# Shaping a minibinder against RecX

The target was the regulatory protein RecX from Flavobacteriales, possibly a single domain of it.

Target sequence: MKKNTLSYDEIKSKAQSYCAYQERCHMEVENKLRSYSTSKEEIDNIIYELIKNNYLNETRFAQAFSRGKFKFKNWGKMRIKMELEKRKVSKKNIELGMNEINEEDYKKKLDELFQKCINKFQKYDKQQMKKKIFDYLNYRGWEYDKIFNKLNEL

Starting binder sequence: GMTKKEKLKKYKKDLKRLARVMKKAGASDKIIANFIALSILILLGNPKIFMKVYKFFIKKYKKKIAAQ

Structure prediction before any mutation:
């Protein structure tokens, strides 16, 4: 008996549960399967079956990722795109994911974050306050022209 | 890491080019001065971030100049 080895069916079942828990990208699933010492051929077969049976869908992943990071982490599109690229998501699926963020909501969130930053950093002199606001928004991946347009209002 | 003086010396030409391109694009002297002052603070914090901001705005303003 192989010690600490899983059968193909056991690995497939674990992969299905992994995808059912939350939307996954292909890279996440491949890495999970490698952690079980799954062969390359078995990985390819399991991923094909996960896609065929709709457990795994890169478009759904990109859309859920974009909505969630925008809503709960206040990320701008530059950071959402960068993080999706790190996960090997295709350019088309990144576009489809980010299209889940409508432009009115995007503008409104930037305005809200900007006002919160002013309140948070109002004790600094004007120049240092602008720098603090830039760092806050830049880290979250808001676009440079949008950041500087807001900073010019000060 | 570089000192503040070394950062300013190394990136002096980039700061001058940014100001010049902004002026050609129609920005007022007040807007340029404020933008350069903030750019210096960004540069002193992290030159790599400054260069990303610089390249973005150079491209943007050159496109604006070409559309005039």

All the structures and binding outcomes described here were computed predictions, and none was measured.

## Helix 3 and the target's aromatic patch

The first mutant changed valine 53 to glutamate and lysine 60 to glutamine, both in binder helix 3. The modelled interface deteriorated sharply, and the starting design remained the parent. Val53 had rested against the target's Phe134, Tyr144 and Phe148, while Lys60 only grazed its Asp145; the mutant could not be placed reliably. Burying a carboxylate among aromatic rings was the likelier problem, although the two mutations were not separated.

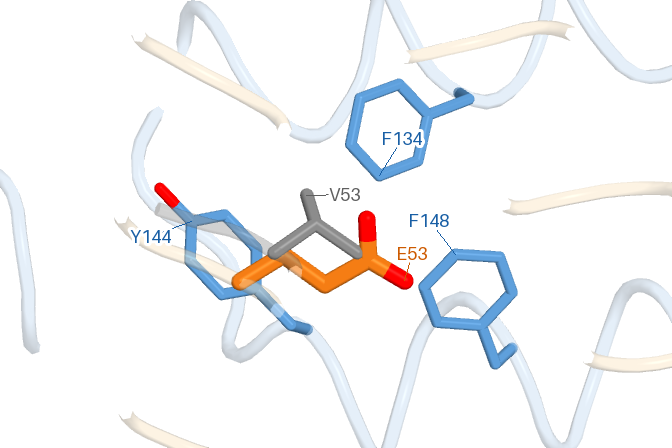
Valine 53 to glutamate, with the old side chain in gray, the new one in orange, and target residues Phe134, Tyr144 and Phe148 in blue. In every panel, a dashed line is a polar contact in that particular model; some don't hold up in repeat predictions, and the text doesn't count them.

With lysine 59 to arginine, further along helix 3, the modelled interface improved, and this mutant became the parent. The mutation preserved the positive charge, and neither side chain made lasting contact with RecX, so the contacts did not explain the gain.

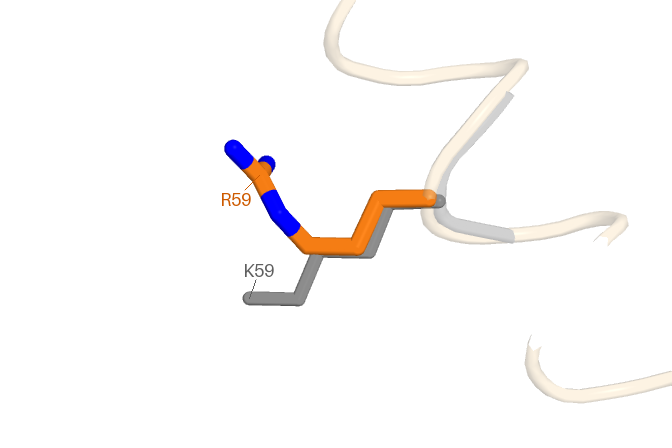
Lysine 59 to arginine, with no target residue near enough to be drawn.

Changing isoleucine 49 to leucine, also in helix 3, made the modelled interface deteriorate badly. Ile49 had leaned on the target's Phe134, but with leucine there was no convincing binding mode. The two residues are equal in size and similarly hydrophobic, which pointed to shape: a side chain branched at the beta carbon may have fitted beside the ring better than one branched further out.

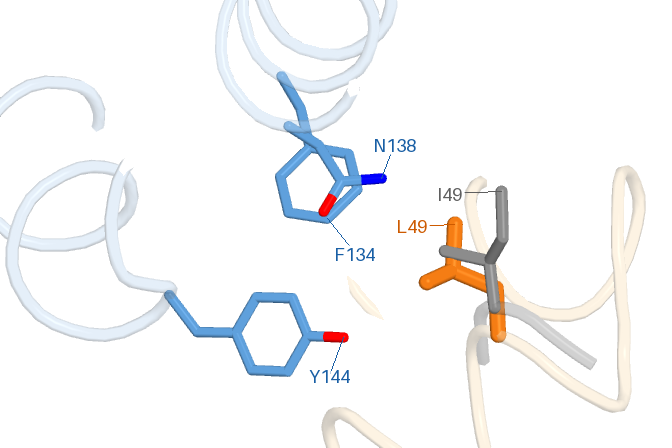
Isoleucine 49 to leucine, beside target residues Phe134, Asn138 and Tyr144.

Valine 53 to isoleucine came next, and the modelled interface deteriorated markedly. Isoleucine met the same target rings as valine, Phe134, Tyr144 and Phe148, so no lost partner accounted for the result. Perhaps the site was already full, and even an extra methylene strained the fit.

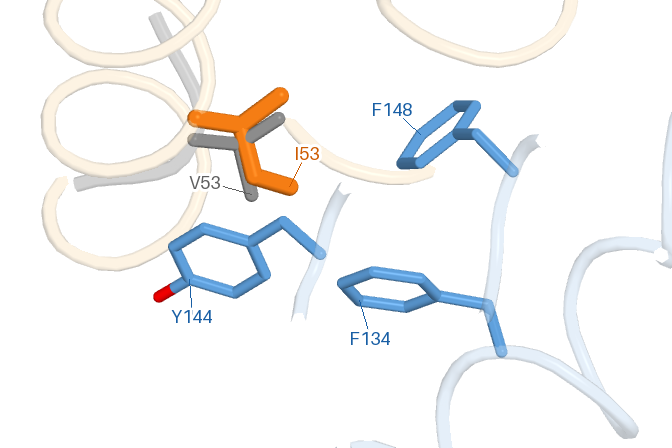
Valine 53 to isoleucine, among target residues Phe134, Tyr144 and Phe148.

## The face shared by helices 2 and 3

Isoleucine 42 to phenylalanine in helix 2 was paired with phenylalanine 57 to glycine in helix 3. The modelled interface deteriorated severely. Ile42 had touched the target's Lys131, Phe134 and Phe148, and Phe57 its Tyr144, Asp145 and Phe148; afterwards the binder's position was uncertain. The new ring could have crowded the interface, while glycine removed a side chain and may have weakened the helix.

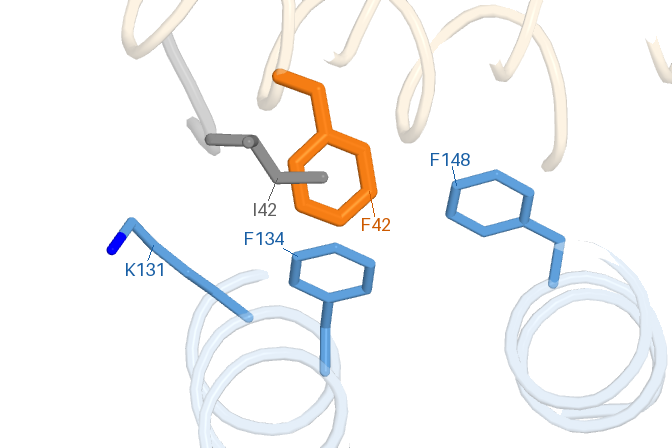
Isoleucine 42 to phenylalanine, near target residues Lys131, Phe134 and Phe148.

When phenylalanine 35 to isoleucine was combined with valine 53 to isoleucine, the modelled interface again deteriorated greatly. Phe35, in helix 2, had lain against the target's Phe148, a ring it shared with the binder's Val53. Ile53 alone had been damaging but had left a defined complex, whereas this pair did not. That hinted at a supporting role for Phe35, though it was never mutated by itself.

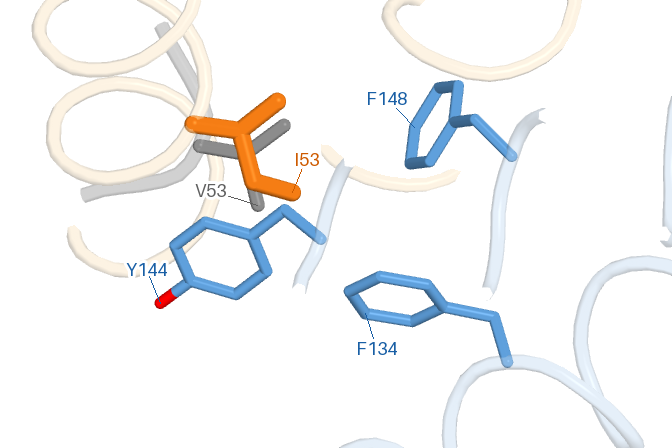
Valine 53 to isoleucine in the double mutant, with target residues Phe134, Tyr144 and Phe148.

Leucine 41 to phenylalanine, in helix 2, caused a large deterioration of the modelled interface. Leu41 had nestled against the target's Gln127 and Lys131, polar residues whose carbon stems can still offer a hydrophobic surface. No dependable complex emerged with phenylalanine, possibly because a larger, rigid ring could not settle against those stems.

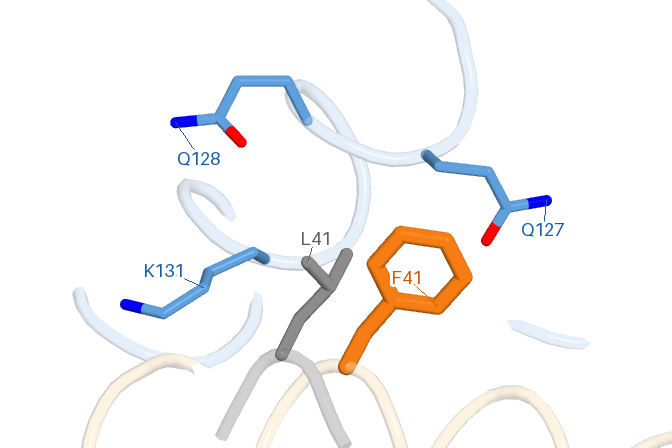
Leucine 41 to phenylalanine, beside target residues Gln127, Gln128 and Lys131.

The next mutant carried glycine 45 to aspartate in helix 2 and phenylalanine 57 to leucine in helix 3. The modelled interface improved, and both mutations joined Arg59 in the parent. Gly45 had only brushed the target's Lys131, but Asp45 lay against it and formed a salt bridge, despite the like charge of the target's Asp135 nearby. Leu57 kept the target's Phe148 while giving up Tyr144 and Asp145. Elsewhere, binder Ala37 reached target Gln127, and binder Leu38 left Phe148. The salt bridge was a plausible source of the gain, but the smaller side chain at 57 could also have contributed.

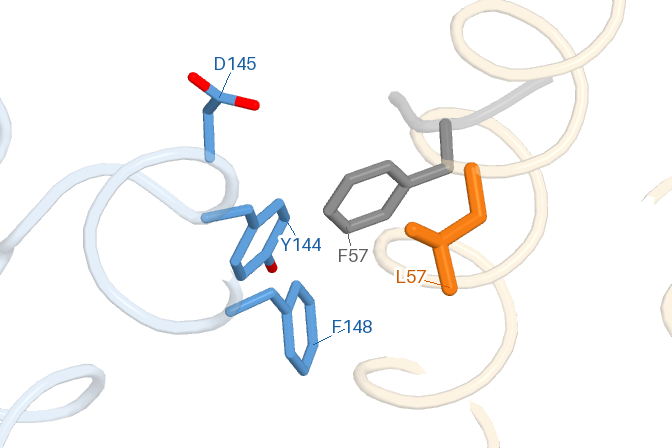
Phenylalanine 57 to leucine, near target residues Tyr144, Asp145 and Phe148.

On this parent, aspartate 45 to histidine with isoleucine 49 to tyrosine made the modelled interface deteriorate steeply. The binder no longer had a clear seat on RecX. Histidine could not replace the carboxylate that had paired with the target's Lys131, and tyrosine added bulk beside its Phe134, where even leucine had been poorly tolerated. Either might have been enough.

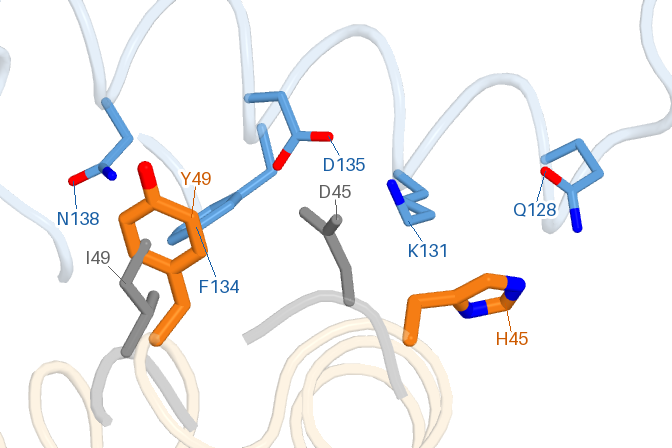
Isoleucine 49 to tyrosine and aspartate 45 to histidine, with target residues including Lys131, Phe134 and Asp135.

After asparagine 34 to tyrosine, in helix 2, the modelled interface deteriorated heavily. Asn34 had made only glancing contact with the target's Gln127, yet the mutant gave no trustworthy arrangement. So light a contact hardly explained the loss; there may simply have been too little room for a ring.

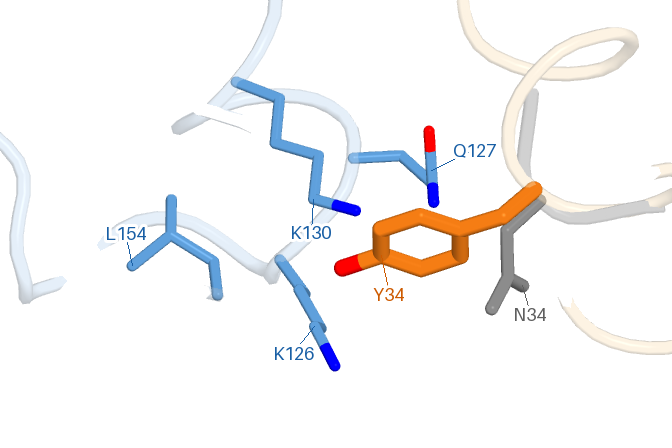
Asparagine 34 to tyrosine, overlaid on the parent's pose, with target residues Lys126, Gln127, Lys130 and Leu154.

## Around the target's Phe134

Isoleucine 49 to histidine was tried together with valine 53 to glycine, and the modelled interface deteriorated drastically. Both original side chains had covered the target's Phe134, with Val53 also reaching its Tyr144 and Phe148. A polar ring at one position and no side chain at the other probably stripped away much of that hydrophobic cover, and the docking became uncertain.

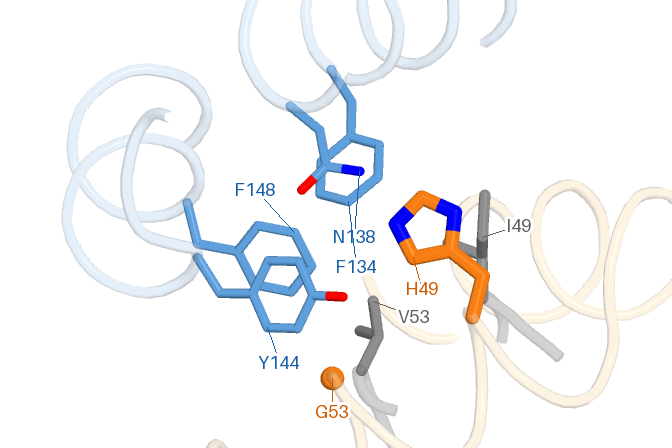
Isoleucine 49 to histidine and valine 53 to glycine, facing target residues Phe134, Asn138, Tyr144 and Phe148.

Valine 53 to lysine, on its own, brought a severe deterioration of the modelled interface. Valine's fit among the target's Phe134, Tyr144 and Phe148 gave way to an ill-defined complex. Lysine is long and its charge is costly to bury. Taken with the glutamate, isoleucine and glycine mutants, this suggested a site suited to a nonpolar side chain of just valine's size.

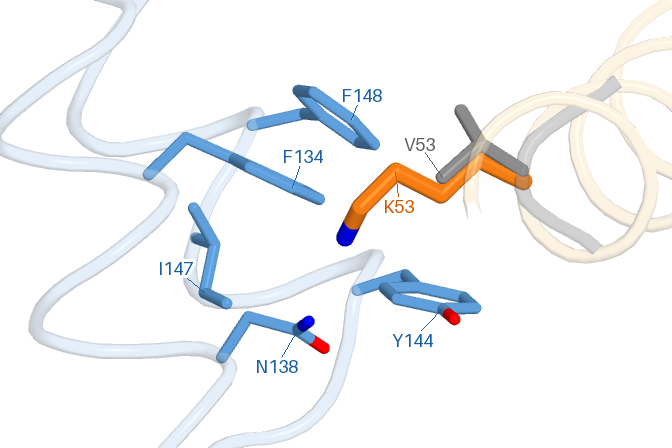
Valine 53 to lysine, overlaid on the parent's pose, with target residues including Phe134, Tyr144 and Phe148.

## Along helix 2 and across to helix 3

With asparagine 34 to leucine and lysine 60 to histidine, the modelled interface deteriorated sharply. In the parent, Asn34 had just skimmed the target's Gln127, and Lys60 its Asn149. The mutant could not be positioned with any certainty, and those faint contacts revealed neither the reason nor the mutation responsible.

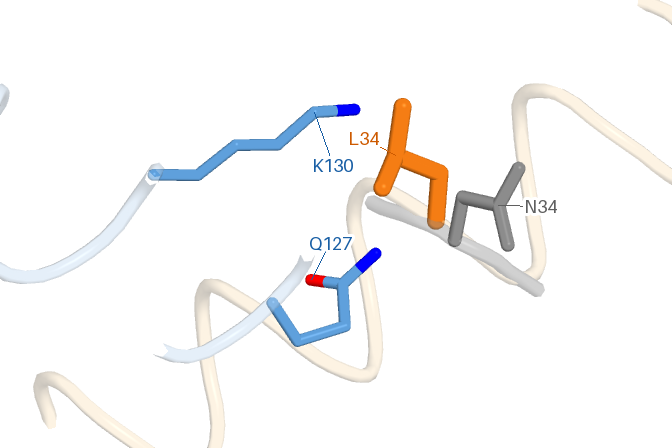
Asparagine 34 to leucine, overlaid on the parent's pose, near target residues Gln127 and Lys130.

Mutating leucine 38 to tyrosine, in helix 2, made the modelled interface deteriorate greatly. Leu38 had lain against the target's Lys130 and Lys131, with a backbone hydrogen bond to its Gln127. Tyr38 kept Lys130 and reached the target's Phe148, Leu151 and Asn152, hydrogen bonding to Asn152 and the Leu151 backbone. The binder's Asn34 and Phe35 picked up target Asn152 and Asp145, respectively, while its Ala37, Ile42 and Lys52 lost target Gln127, Lys131 and Tyr144. The larger side chain seemed to have shifted the binder into a fit that new hydrogen bonds could not redeem.

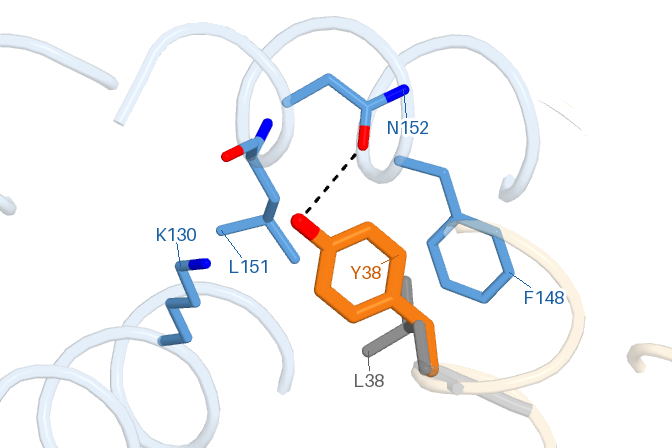
Leucine 38 to tyrosine, with the parent overlaid on the new pose, beside target residues Lys130, Phe148, Leu151 and Asn152.

Alanine 37 to glycine in helix 2 came with isoleucine 49 to valine in helix 3. The modelled interface improved, and both were carried forward. Gly37 gave up alanine's contact with the target's Gln127, while Val49, still beta-branched, stayed on its Phe134. Binder Leu38 moved from target Lys130 and Lys131 to Phe148 and Leu151, binder Asn34 met target Asn152, and binder Ile42 left Lys131. Trimming the side chains may have let helix 2 settle onto a more hydrophobic surface, but neither mutation could be credited alone.

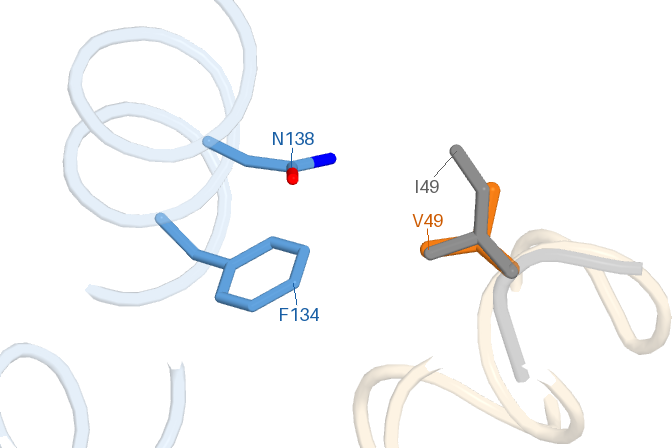
Isoleucine 49 to valine, beside target residues Phe134 and Asn138.

Isoleucine 31 to leucine, in helix 2, left the modelled interface essentially unchanged, and the parent was kept. Ile31 had no persistent partner on RecX, and Leu31 merely grazed the target's Asn152. Binder Lys52 also came against target Tyr144, with no evident benefit. This position was probably too peripheral for a conservative swap to matter.

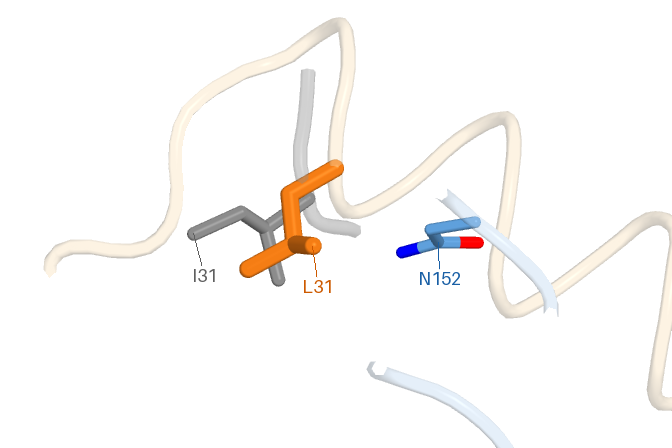
Isoleucine 31 to leucine, near target residue Asn152.

For leucine 41 to lysine plus isoleucine 42 to glutamine, the modelled interface deteriorated badly. Leu41 had rested on the target's Gln127, Lys130 and Lys131, and Ile42 on its Phe134 and Phe148; the mutant found no credible placement. A positive charge among lysines and an amide against aromatic rings both looked unfavorable, though their effects could not be told apart.

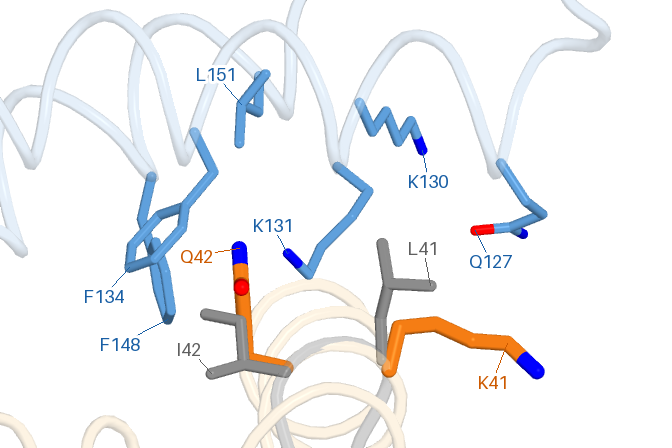
Leucine 41 to lysine and isoleucine 42 to glutamine, overlaid on the parent's pose, with target residues including Lys130, Lys131, Phe134 and Phe148.

Isoleucine 42 to valine was combined with leucine 57 to alanine, and the modelled interface deteriorated, though less steeply. Val42 kept the target's Phe134 but traded Phe148 for Lys131, and Ala57 lost leucine's hold on target Asp145 and Phe148. Binder Leu38 slipped from target Leu151 back toward Lys130 and Lys131, while binder Asn34 and Leu41 lost target Asn152 and Lys130, respectively. Together, the shorter side chains probably left Phe148 too thinly covered.

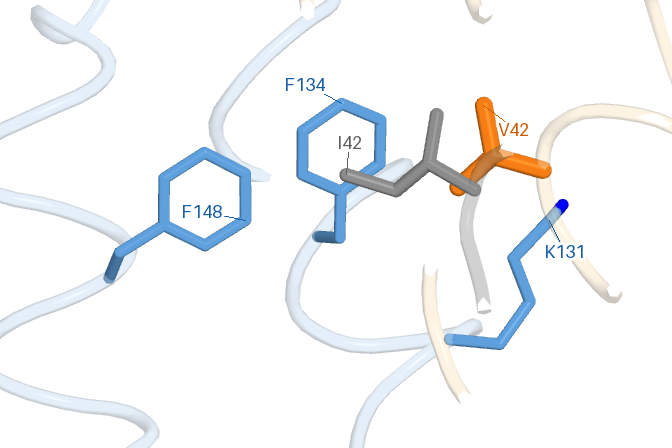
Isoleucine 42 to valine, near target residues Lys131, Phe134 and Phe148.

## The whole interface

The best design was the parent carrying alanine 37 to glycine, glycine 45 to aspartate, isoleucine 49 to valine, phenylalanine 57 to leucine and lysine 59 to arginine. Its modelled interface had improved greatly over the start and was predicted with confidence.

Final binder sequence: GMTKKEKLKKYKKDLKRLARVMKKAGASDKIIANFIGLSILILLDNPKVFMKVYKFLIRKYKKKIAAQ

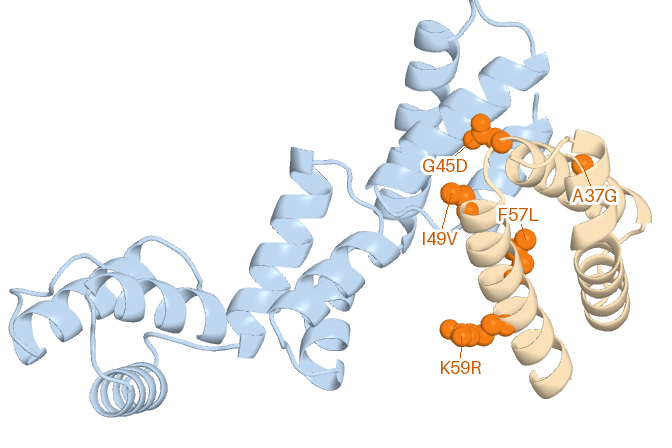
The final complex, with RecX in pale blue, the binder in pale orange, and the side chains that differ from the start as orange spheres.

The predictions favored a closely fitted hydrophobic cover for the target's Phe134, Tyr144 and Phe148. On the binder, that meant valine at 53, a compact beta-branched residue at 49, and isoleucine at 42 with leucine at 57 to reach Phe148, alongside Phe35 and Leu38. Binder Leu41 lay across the target's Gln127, Lys130 and Lys131. Binder Phe56, never mutated, met the target's Met78, Glu143 and Tyr144.

Around this core, the favored design had polar partners: binder Asp45 and Lys60 formed salt bridges with target Lys131 and Asp145, respectively, and binder Asn34 met target Asn152. Neither salt bridge was tested in isolation, nor was Gly37, and Arg59 helped for no visible reason.

The predictions argued against charge or extra bulk at binder position 53, leucine at 49, and aromatic rings at 34, 38 and 41. Paired mutations also warned against making the core polar or shortening 42 and 57 together. Above all, they favored nonpolar side chains of closely matched size and branching over ones that were merely larger.